Mutating a minibinder against a Mediator subunit 15 KIX domain protein

The target was the Mediator complex subunit 15 KIX domain-containing protein from Filarioidea.

Target sequence: MFPWRQELSRERRLFILQRIRLILISGRCSWAQAIPSIDLHASLVAAERRAYDHARTFDSYVCLIFTFASHEARRRLQLQQRQQQMQEREVRGELSSDVSENAQL

Starting binder sequence: SFEFFEEALESGKSSGNAEMVIDALVKRQDDLEKLKEALEKIKKKYAKKKGSPKVLKIINAALEFVDIVTQ

Structure prediction before any mutation:
Amino acid sequence: MFPWRQELSRERRLFILQRIRLILISGRCSWAQAIPSIDLHASLVAAERRAYDHARTFDSYVCLIFTFASHEARRRLQLQQRQQQMQEREVRGELSSDVSENAQL
Amino acid sequence: SFEFFEEALESGKSSGNAEMVIDALVKRQDDLEKLKEALEKIKKKYAKKKGSPKVLKIINAALEFVDIVTQ
Repeated sequence: MFPWRQELSRERRLFILQRIRLILISGRCSWAQAIPSIDLHASLVAAERRAYDHARTFDSYVCLIFTFASHEARRRLQLQQRQQQMQEREVRGELSSDVSENAQL
Repeated sequence: SFEFFEEALESGKSSGNAEMVIDALVKRQDDLEKLKEALEKIKKKYAKKKGSPKVLKIINAALEFVDIVTQ
């Protein structure tokens, strides 16, 4: 067991996660709420548990938490952008097909 | 204020740096753009300093997160 864990209570671990979660679902990340969340709470708990188990120091634990939070934030932004692009291509494809058939007459 | 946060990071020893970043995150989540500016200023200062890789590592991780969520 790494010594820094004895100084980090379960309540403080949960509080850190709650703040990260609030940032991810509020403010500028509100765009992520338009895309179904893949159990954000469970993902954050699993990532925090992994960081808690593997970090040798509190500094490393904090770095791992921010690294995961960034990965999750970026994944959600990319999913939103991909959904928007797919919707745009679907609309253009349908319109283009209809126009092409009519233009020859 | 963000000046206090910057002074705490600069004066903090290696054992306290992550705690200061977490405390700032907890206190300043509703003002993330000012937090980003503060972290960027500290990053530039510590990028010139020799032997501060732990502080830069934590700051860079926090800045990446803040940068994404403020887009």

Every complex described here was modeled, and every binding outcome is a prediction rather than a measurement.

1. Grafting I22V/V69W onto the starting binder greatly loosened its predicted grip on the target. Binder I22, in helix 2, had rested against target I16, V62 and F66, while binder V69, in helix 4, had met target I23 and C29. The variant could not be placed reliably on the target. Shrinking one hydrophobic side chain may have left a gap, or enlarging the other may have caused crowding. The starting sequence remained the working design.

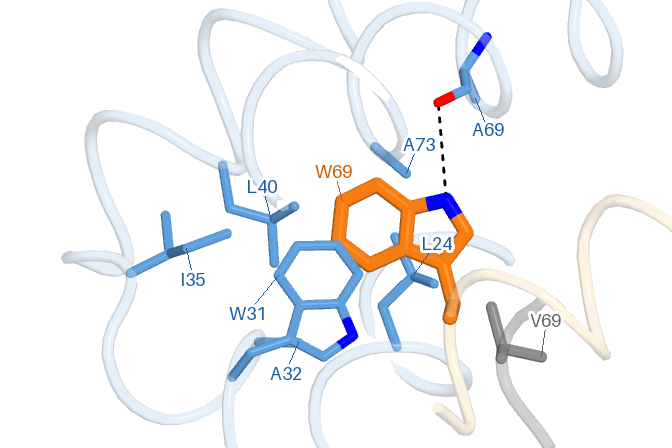
Binder mutation V69W, with the old side chain in gray, the new one in orange, and target residues including L24, W31 and A69 in blue. Dashes in these pictures mark polar contacts in a single prediction; the description keeps to bonds found in a majority of the models.

2. A18T, applied alone, yielded a far looser binder in the prediction. Binder A18, in helix 2, had nestled against target F58, D59 and V62, and with threonine there no dependable complex emerged. Threonine branches right beside the backbone and carries a hydroxyl that needs a partner, so it was probably too bulky or too polar for this spot.

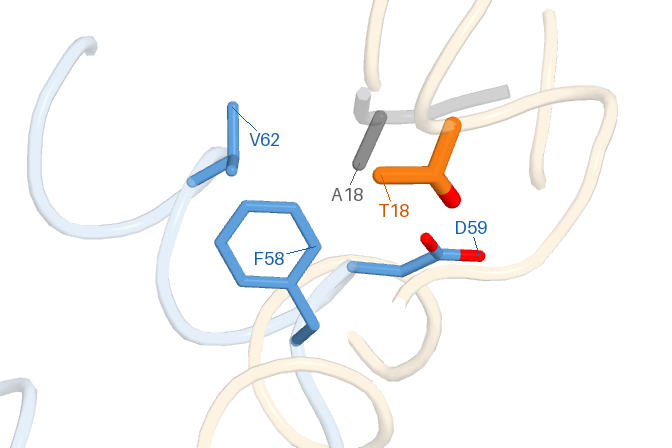
Binder mutation A18T, laid onto the earlier design's pose beside target F58, D59 and V62.

3. The predicted binding verdict on I22L/K54I was an improvement. Binder L22 kept the contacts with target I16 and V62 but traded F66 for F58. In helix 4, binder K54 had only grazed target D59, whereas I54 packed against it. Leucine may have fitted the hydrophobic surface better, and isoleucine may have offered firmer packing than a flexible lysine, though this round could not divide the credit. Binder V69 lost its contact with target I23. Both mutations entered the working design.

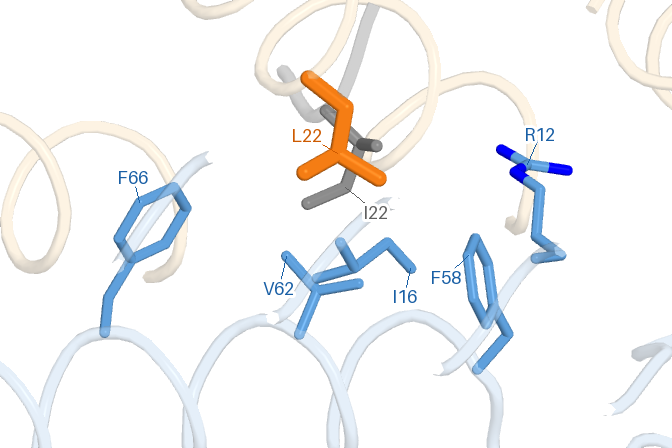
Binder mutation I22L among target R12, I16, F58, V62 and F66.

4. When A62I was applied, predicted binding went down. Binder position 62, in helix 4, lay against target F66 with either side chain, so the added bulk found no new partner. Meanwhile, binder N17 lost its hydrogen bond to target D59, and binder V21 and L25 came away from target F66 and R19, respectively. The larger residue plausibly acted as a wedge, disturbing the neighboring helix. It was not kept.

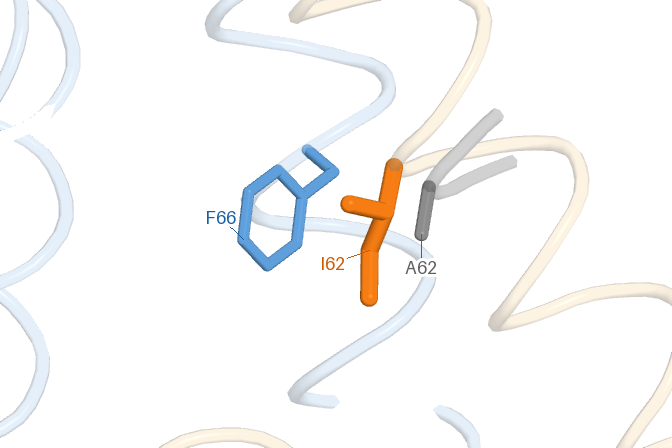
Binder mutation A62I next to target F66.

5. The S14E/K57R variant was built from the working design and was predicted to be much the weaker binder. Binder S14, in a loop, had made no lasting contact, and E14 only brushed target D59. In helix 4, binder K57 had packed against target C63, which R57 hardly reached. Repulsion between the two acidic side chains was one possible cause and poorer packing another, but the round did not separate them.

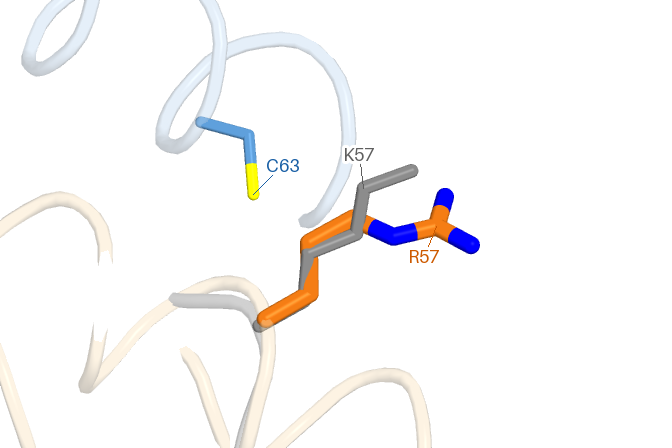
Binder mutation K57R beside target C63.

6. Grafting A47E/I58L onto the working design loosened its modeled grip. Binder position 47, in helix 3, had no persistent target contact in either form. In helix 4, binder I58 had leaned on target D59, whereas L58 lay against target V62 and C63, and binder V69 regained target I23. These contacts did not explain the decline, a reminder that extra hydrophobic contact does not guarantee a better design.

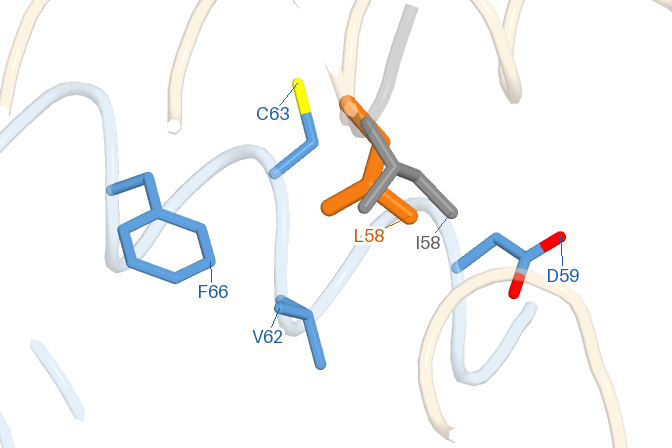
Binder mutation I58L with target D59, V62, C63 and F66.

7. M20K/L35V yielded a tighter binder in the prediction. Neither M20 nor K20, in binder helix 2, engaged the target, and shortening binder L35 in helix 3 removed only a glancing touch on target I23. The gains lay elsewhere: the backbones of binder G16 and N17 formed hydrogen bonds to target D59, and binder E19 settled against target R19. The earlier hydrogen bond from N17 disappeared, as did the contacts of binder A18 with target F58 and binder V21 with target F66. One or both mutations probably acted indirectly, by adjusting how the helices sat. Both were carried forward.

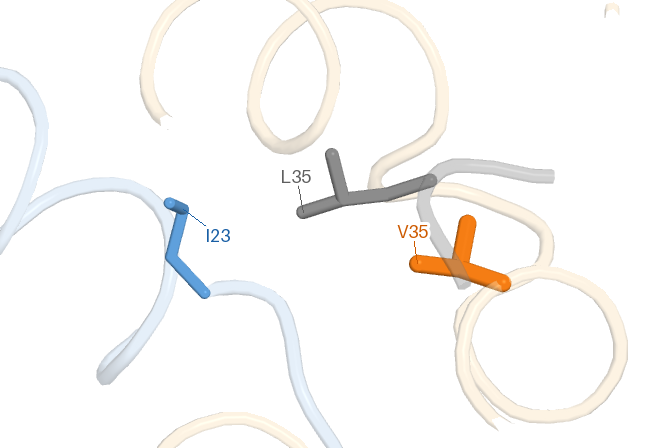
Binder mutation L35V near target I23.

8. For L22F/K57L, the computed verdict was much worse binding. In the working design, binder L22 now lay against target R19, I20 and F66, and of these F22 kept only F66. Binder L57 packed on target C63, which K57 by now only skimmed. Binder L25 also lost target I23, and binder A61 lost target F66. A rigid aromatic ring may have propped the surfaces apart, although K57L could have shared the blame.

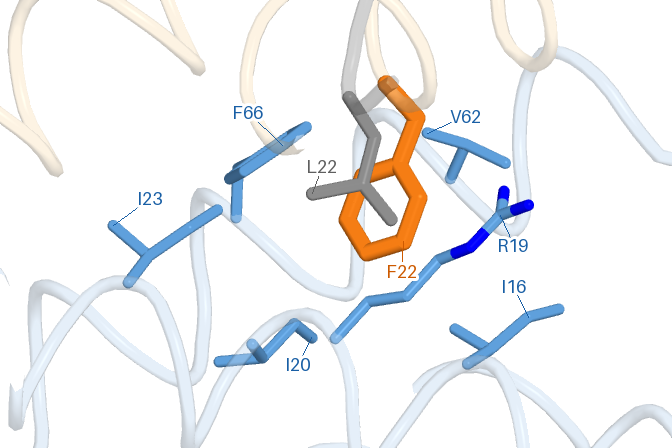
Binder mutation L22F among target residues including R19, I20, I23 and F66.

9. With D23Y/E64D applied, predicted binding fell sharply. Binder D23, in helix 2, had formed a salt bridge with target R19. Binder E64, in helix 4, had rested on target S70 and hydrogen-bonded to H71. The variant gave no trustworthy bound arrangement to inspect. Tyrosine lacks the charge for a salt bridge and aspartate has less reach than glutamate, so either mutation could have removed a polar anchor.

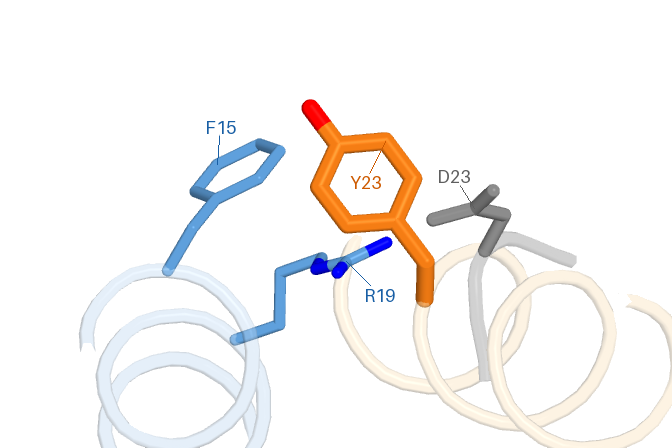
Binder mutation D23Y, laid onto the earlier design's pose near target F15 and R19.

10. The E19F/A61F variant came out as by far the weaker binder in the prediction. Binder E19, in helix 2, had made salt bridges with target R12 and R19 and packed against R19 and F58. Binder A61, in helix 4, had sat against target C63 and F66. How the variant would dock was uncertain. Losing the charge at one site and forcing a ring into a methyl-sized space at the other were both plausible causes.

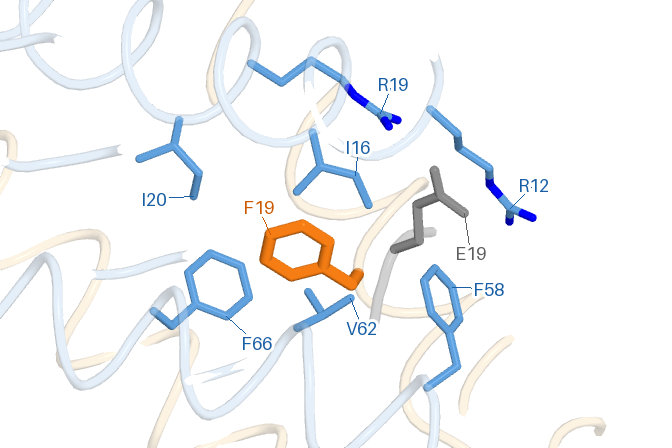
Binder mutation E19F, overlaid on the earlier design's pose with target residues including R12, R19 and F58.

11. Grafting G16E/E19S onto the working design loosened its predicted grip severely. Binder G16, in the loop before helix 2, had hydrogen-bonded through its backbone to target D59, which E16 merely grazed. Binder S19 kept the contact with target F58 and hydrogen-bonded to R12, but the salt bridges of E19 were gone. Binder D67 also lost its salt bridge to target R74, while binder A62 gained packing on target F66. The pair took negative charge away from arginines and put it near an aspartate, and either move may have hurt.

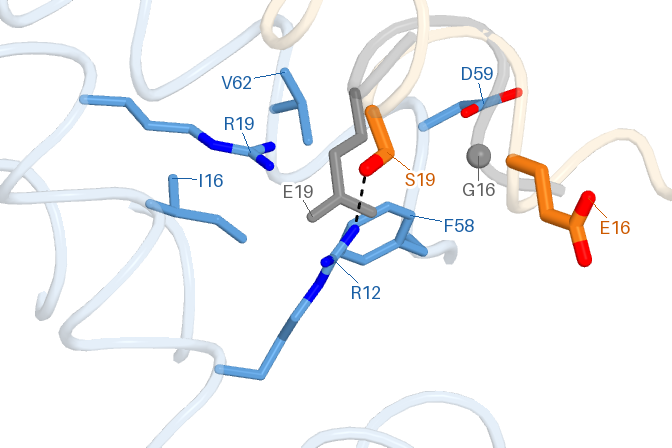
Binder mutations G16E/E19S with target residues including R12, R19, F58 and D59.

12. A62I, applied this time to the updated working design, again yielded a looser predicted binder. Binder I62 packed against target F66, which A62 had scarcely touched, but binder G16, N17 and A18 all lost their backbone hydrogen bonds to target D59. As in round 4, bulk here came with lost hydrogen bonding to D59, supporting the idea that it unseated the start of helix 2.

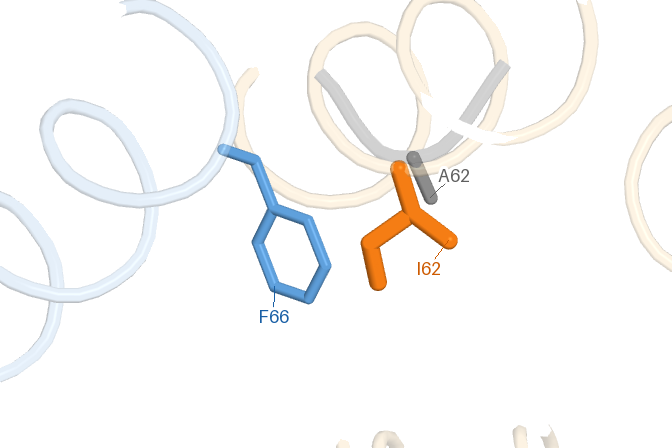
Binder mutation A62I beside target F66.

13. The predicted verdict on L22I alone was a large loss of binding. Binder I22 kept leucine's contacts with target R19, I20 and F66 and added V62, while binder D67 lost its salt bridge to target R74. The local contacts did not account for so large a drop, though branching next to the backbone may have subtly altered the fit. This reversal isolated position 22 and showed that, in this background, the prediction favored leucine.

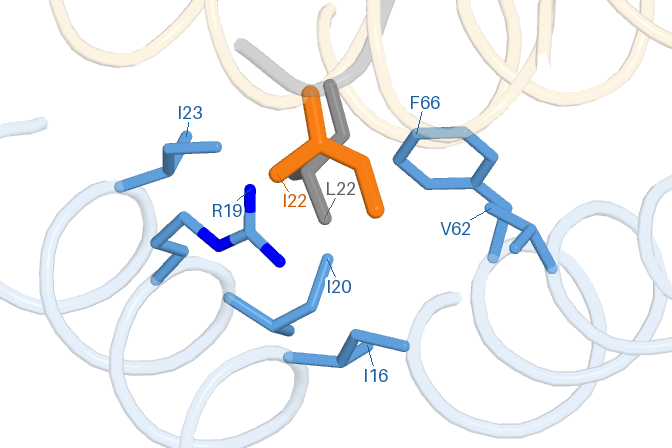
Binder mutation L22I among target residues including R19, I20, V62 and F66.

14. When V26D/E64H was applied, expected binding went down steeply. Binder V26, in helix 2, had packed against target R19 and I23, and binder E64 had engaged target S70 and H71. No reliable complex was obtained. An aspartate near an arginine might look attractive, but burying its charge against target I23 could have been costly. As in round 9, the loss of binder E64 was an equally possible cause.

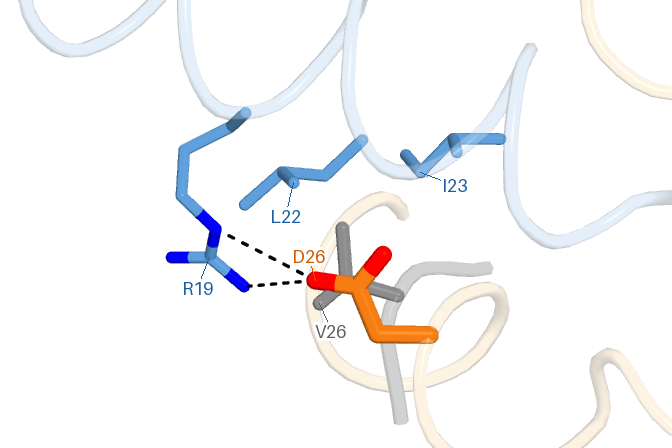
Binder mutation V26D near target R19, L22 and I23.

15. The F65V variant was modeled as a far weaker binder than the working design. Binder F65, in helix 4, had reached target I20, I23, L24 and F66, with a backbone hydrogen bond to S70. V65 met only target A69 and S70, and the whole binder shifted. Binder A18, V26 and I54 picked up target F58, F15 and S60, respectively, but binder G16 and N17 lost their bonds to target D59, and binder E19 no longer packed on target R19. The ring had probably anchored the binder in a hydrophobic pocket that valine was too short to fill.

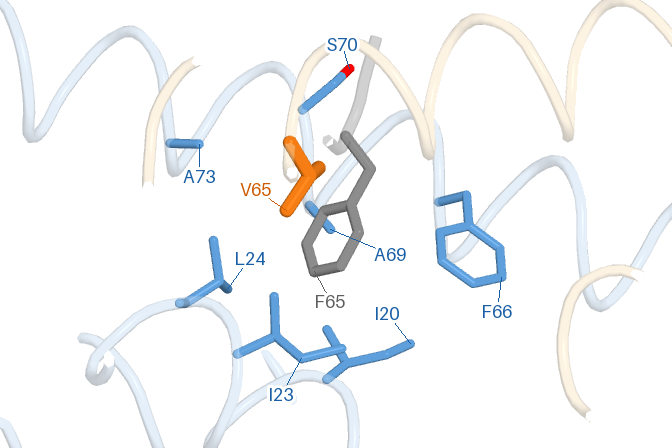
Binder mutation F65V with target residues including I20, I23, L24, F66, A69 and S70.

16. Grafting L22I/K57R onto the working design loosened its computed grip. Binder I22 again added target V62 to leucine's contacts, and binder R57 brushed target S60 and C63, where K57 had brushed only C63. Binder V69 gained a backbone-to-backbone hydrogen bond with target C29, while binder G16 lost its bond to target D59. The setback was milder than with L22I alone, so K57R did not appear harmful in every setting. Neither mutation was kept.

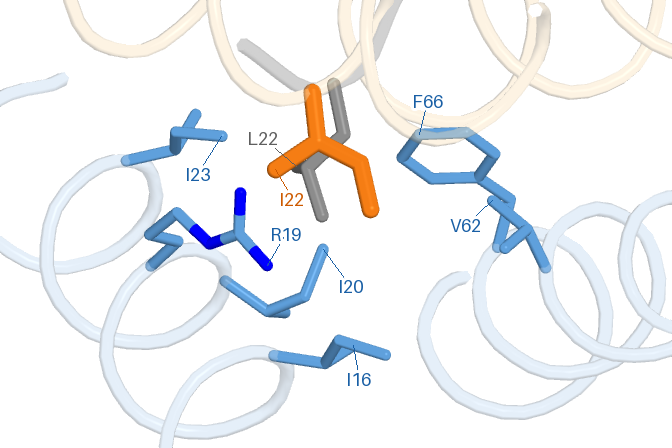
Binder mutation L22I surrounded by target I16, R19, I20, I23, V62 and F66.

17. F5L, applied to the working design, yielded a tighter predicted binder. Binder position 5, in helix 1, made no sustained target contact as either residue, so the contacts offered no explanation. Leucine may have suited the packing of the binder's own helices. The mutation was kept.

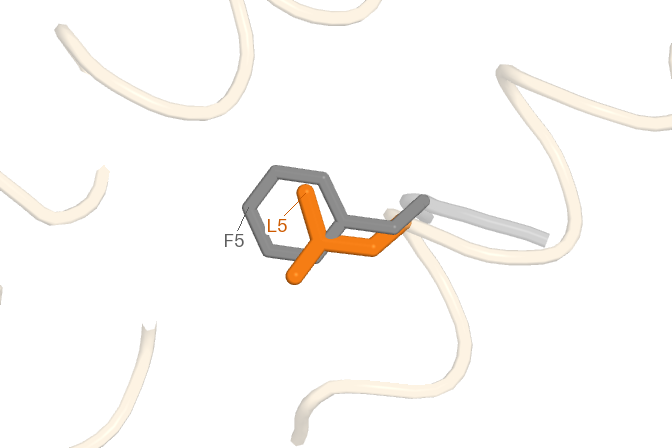
Binder mutation F5L, with no target residue close enough to be drawn.

The best design overall came from round 17 and carried F5L/M20K/I22L/L35V/K54I. It was predicted to bind far better than the starting binder, and its interface was modeled with confidence.

Final binder sequence: SFEFLEEALESGKSSGNAEKVLDALVKRQDDLEKVKEALEKIKKKYAKKKGSPIVLKIINAALEFVDIVTQ

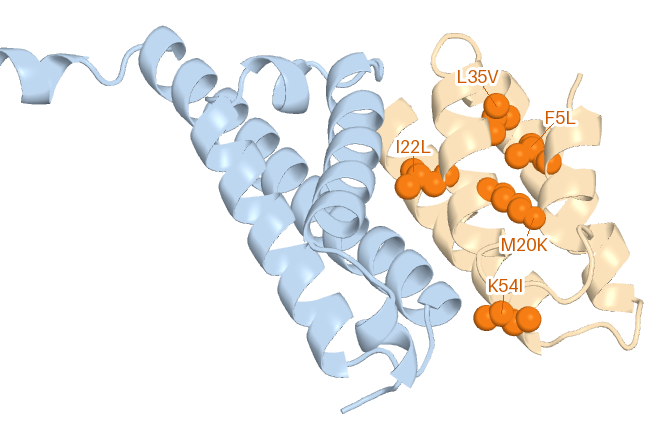
The whole final complex, with the target in pale blue, the binder in pale orange, and the side chains that differ from the start as orange spheres.

Against this target, the predictions favored a closely fitted hydrophobic center supplied by binder helices 2 and 4. They preferred the large ring of binder F65, set among target I20, I23, L24, F66 and A69, and leucine at binder position 22, against target R19, I20 and F66. Binder L25, V26 and V69 covered target I23, while binder I54, I58 and I68 extended the packing along the target helix from D59 to R74.

Around that center, the favored designs kept complementary polar groups. Acidic binder E19 paired with target R12 and R19, binder D23 with target R19, and binder E64 with target H71, although none of these was mutated alone. Small residues were preferred where the chains came close, notably alanine at binder positions 18 and 62, which seemed to let the backbone of binder residues 16 to 18 hydrogen-bond to target D59.

The predictions therefore argued against enlarging those alanines, shrinking binder F65 or returning position 22 to isoleucine and, less directly, against removing the acids that faced the target's arginines or adding acids near target D59. They also rewarded some mutations with little or no target contact, so the residues behind the binding face deserved attention too.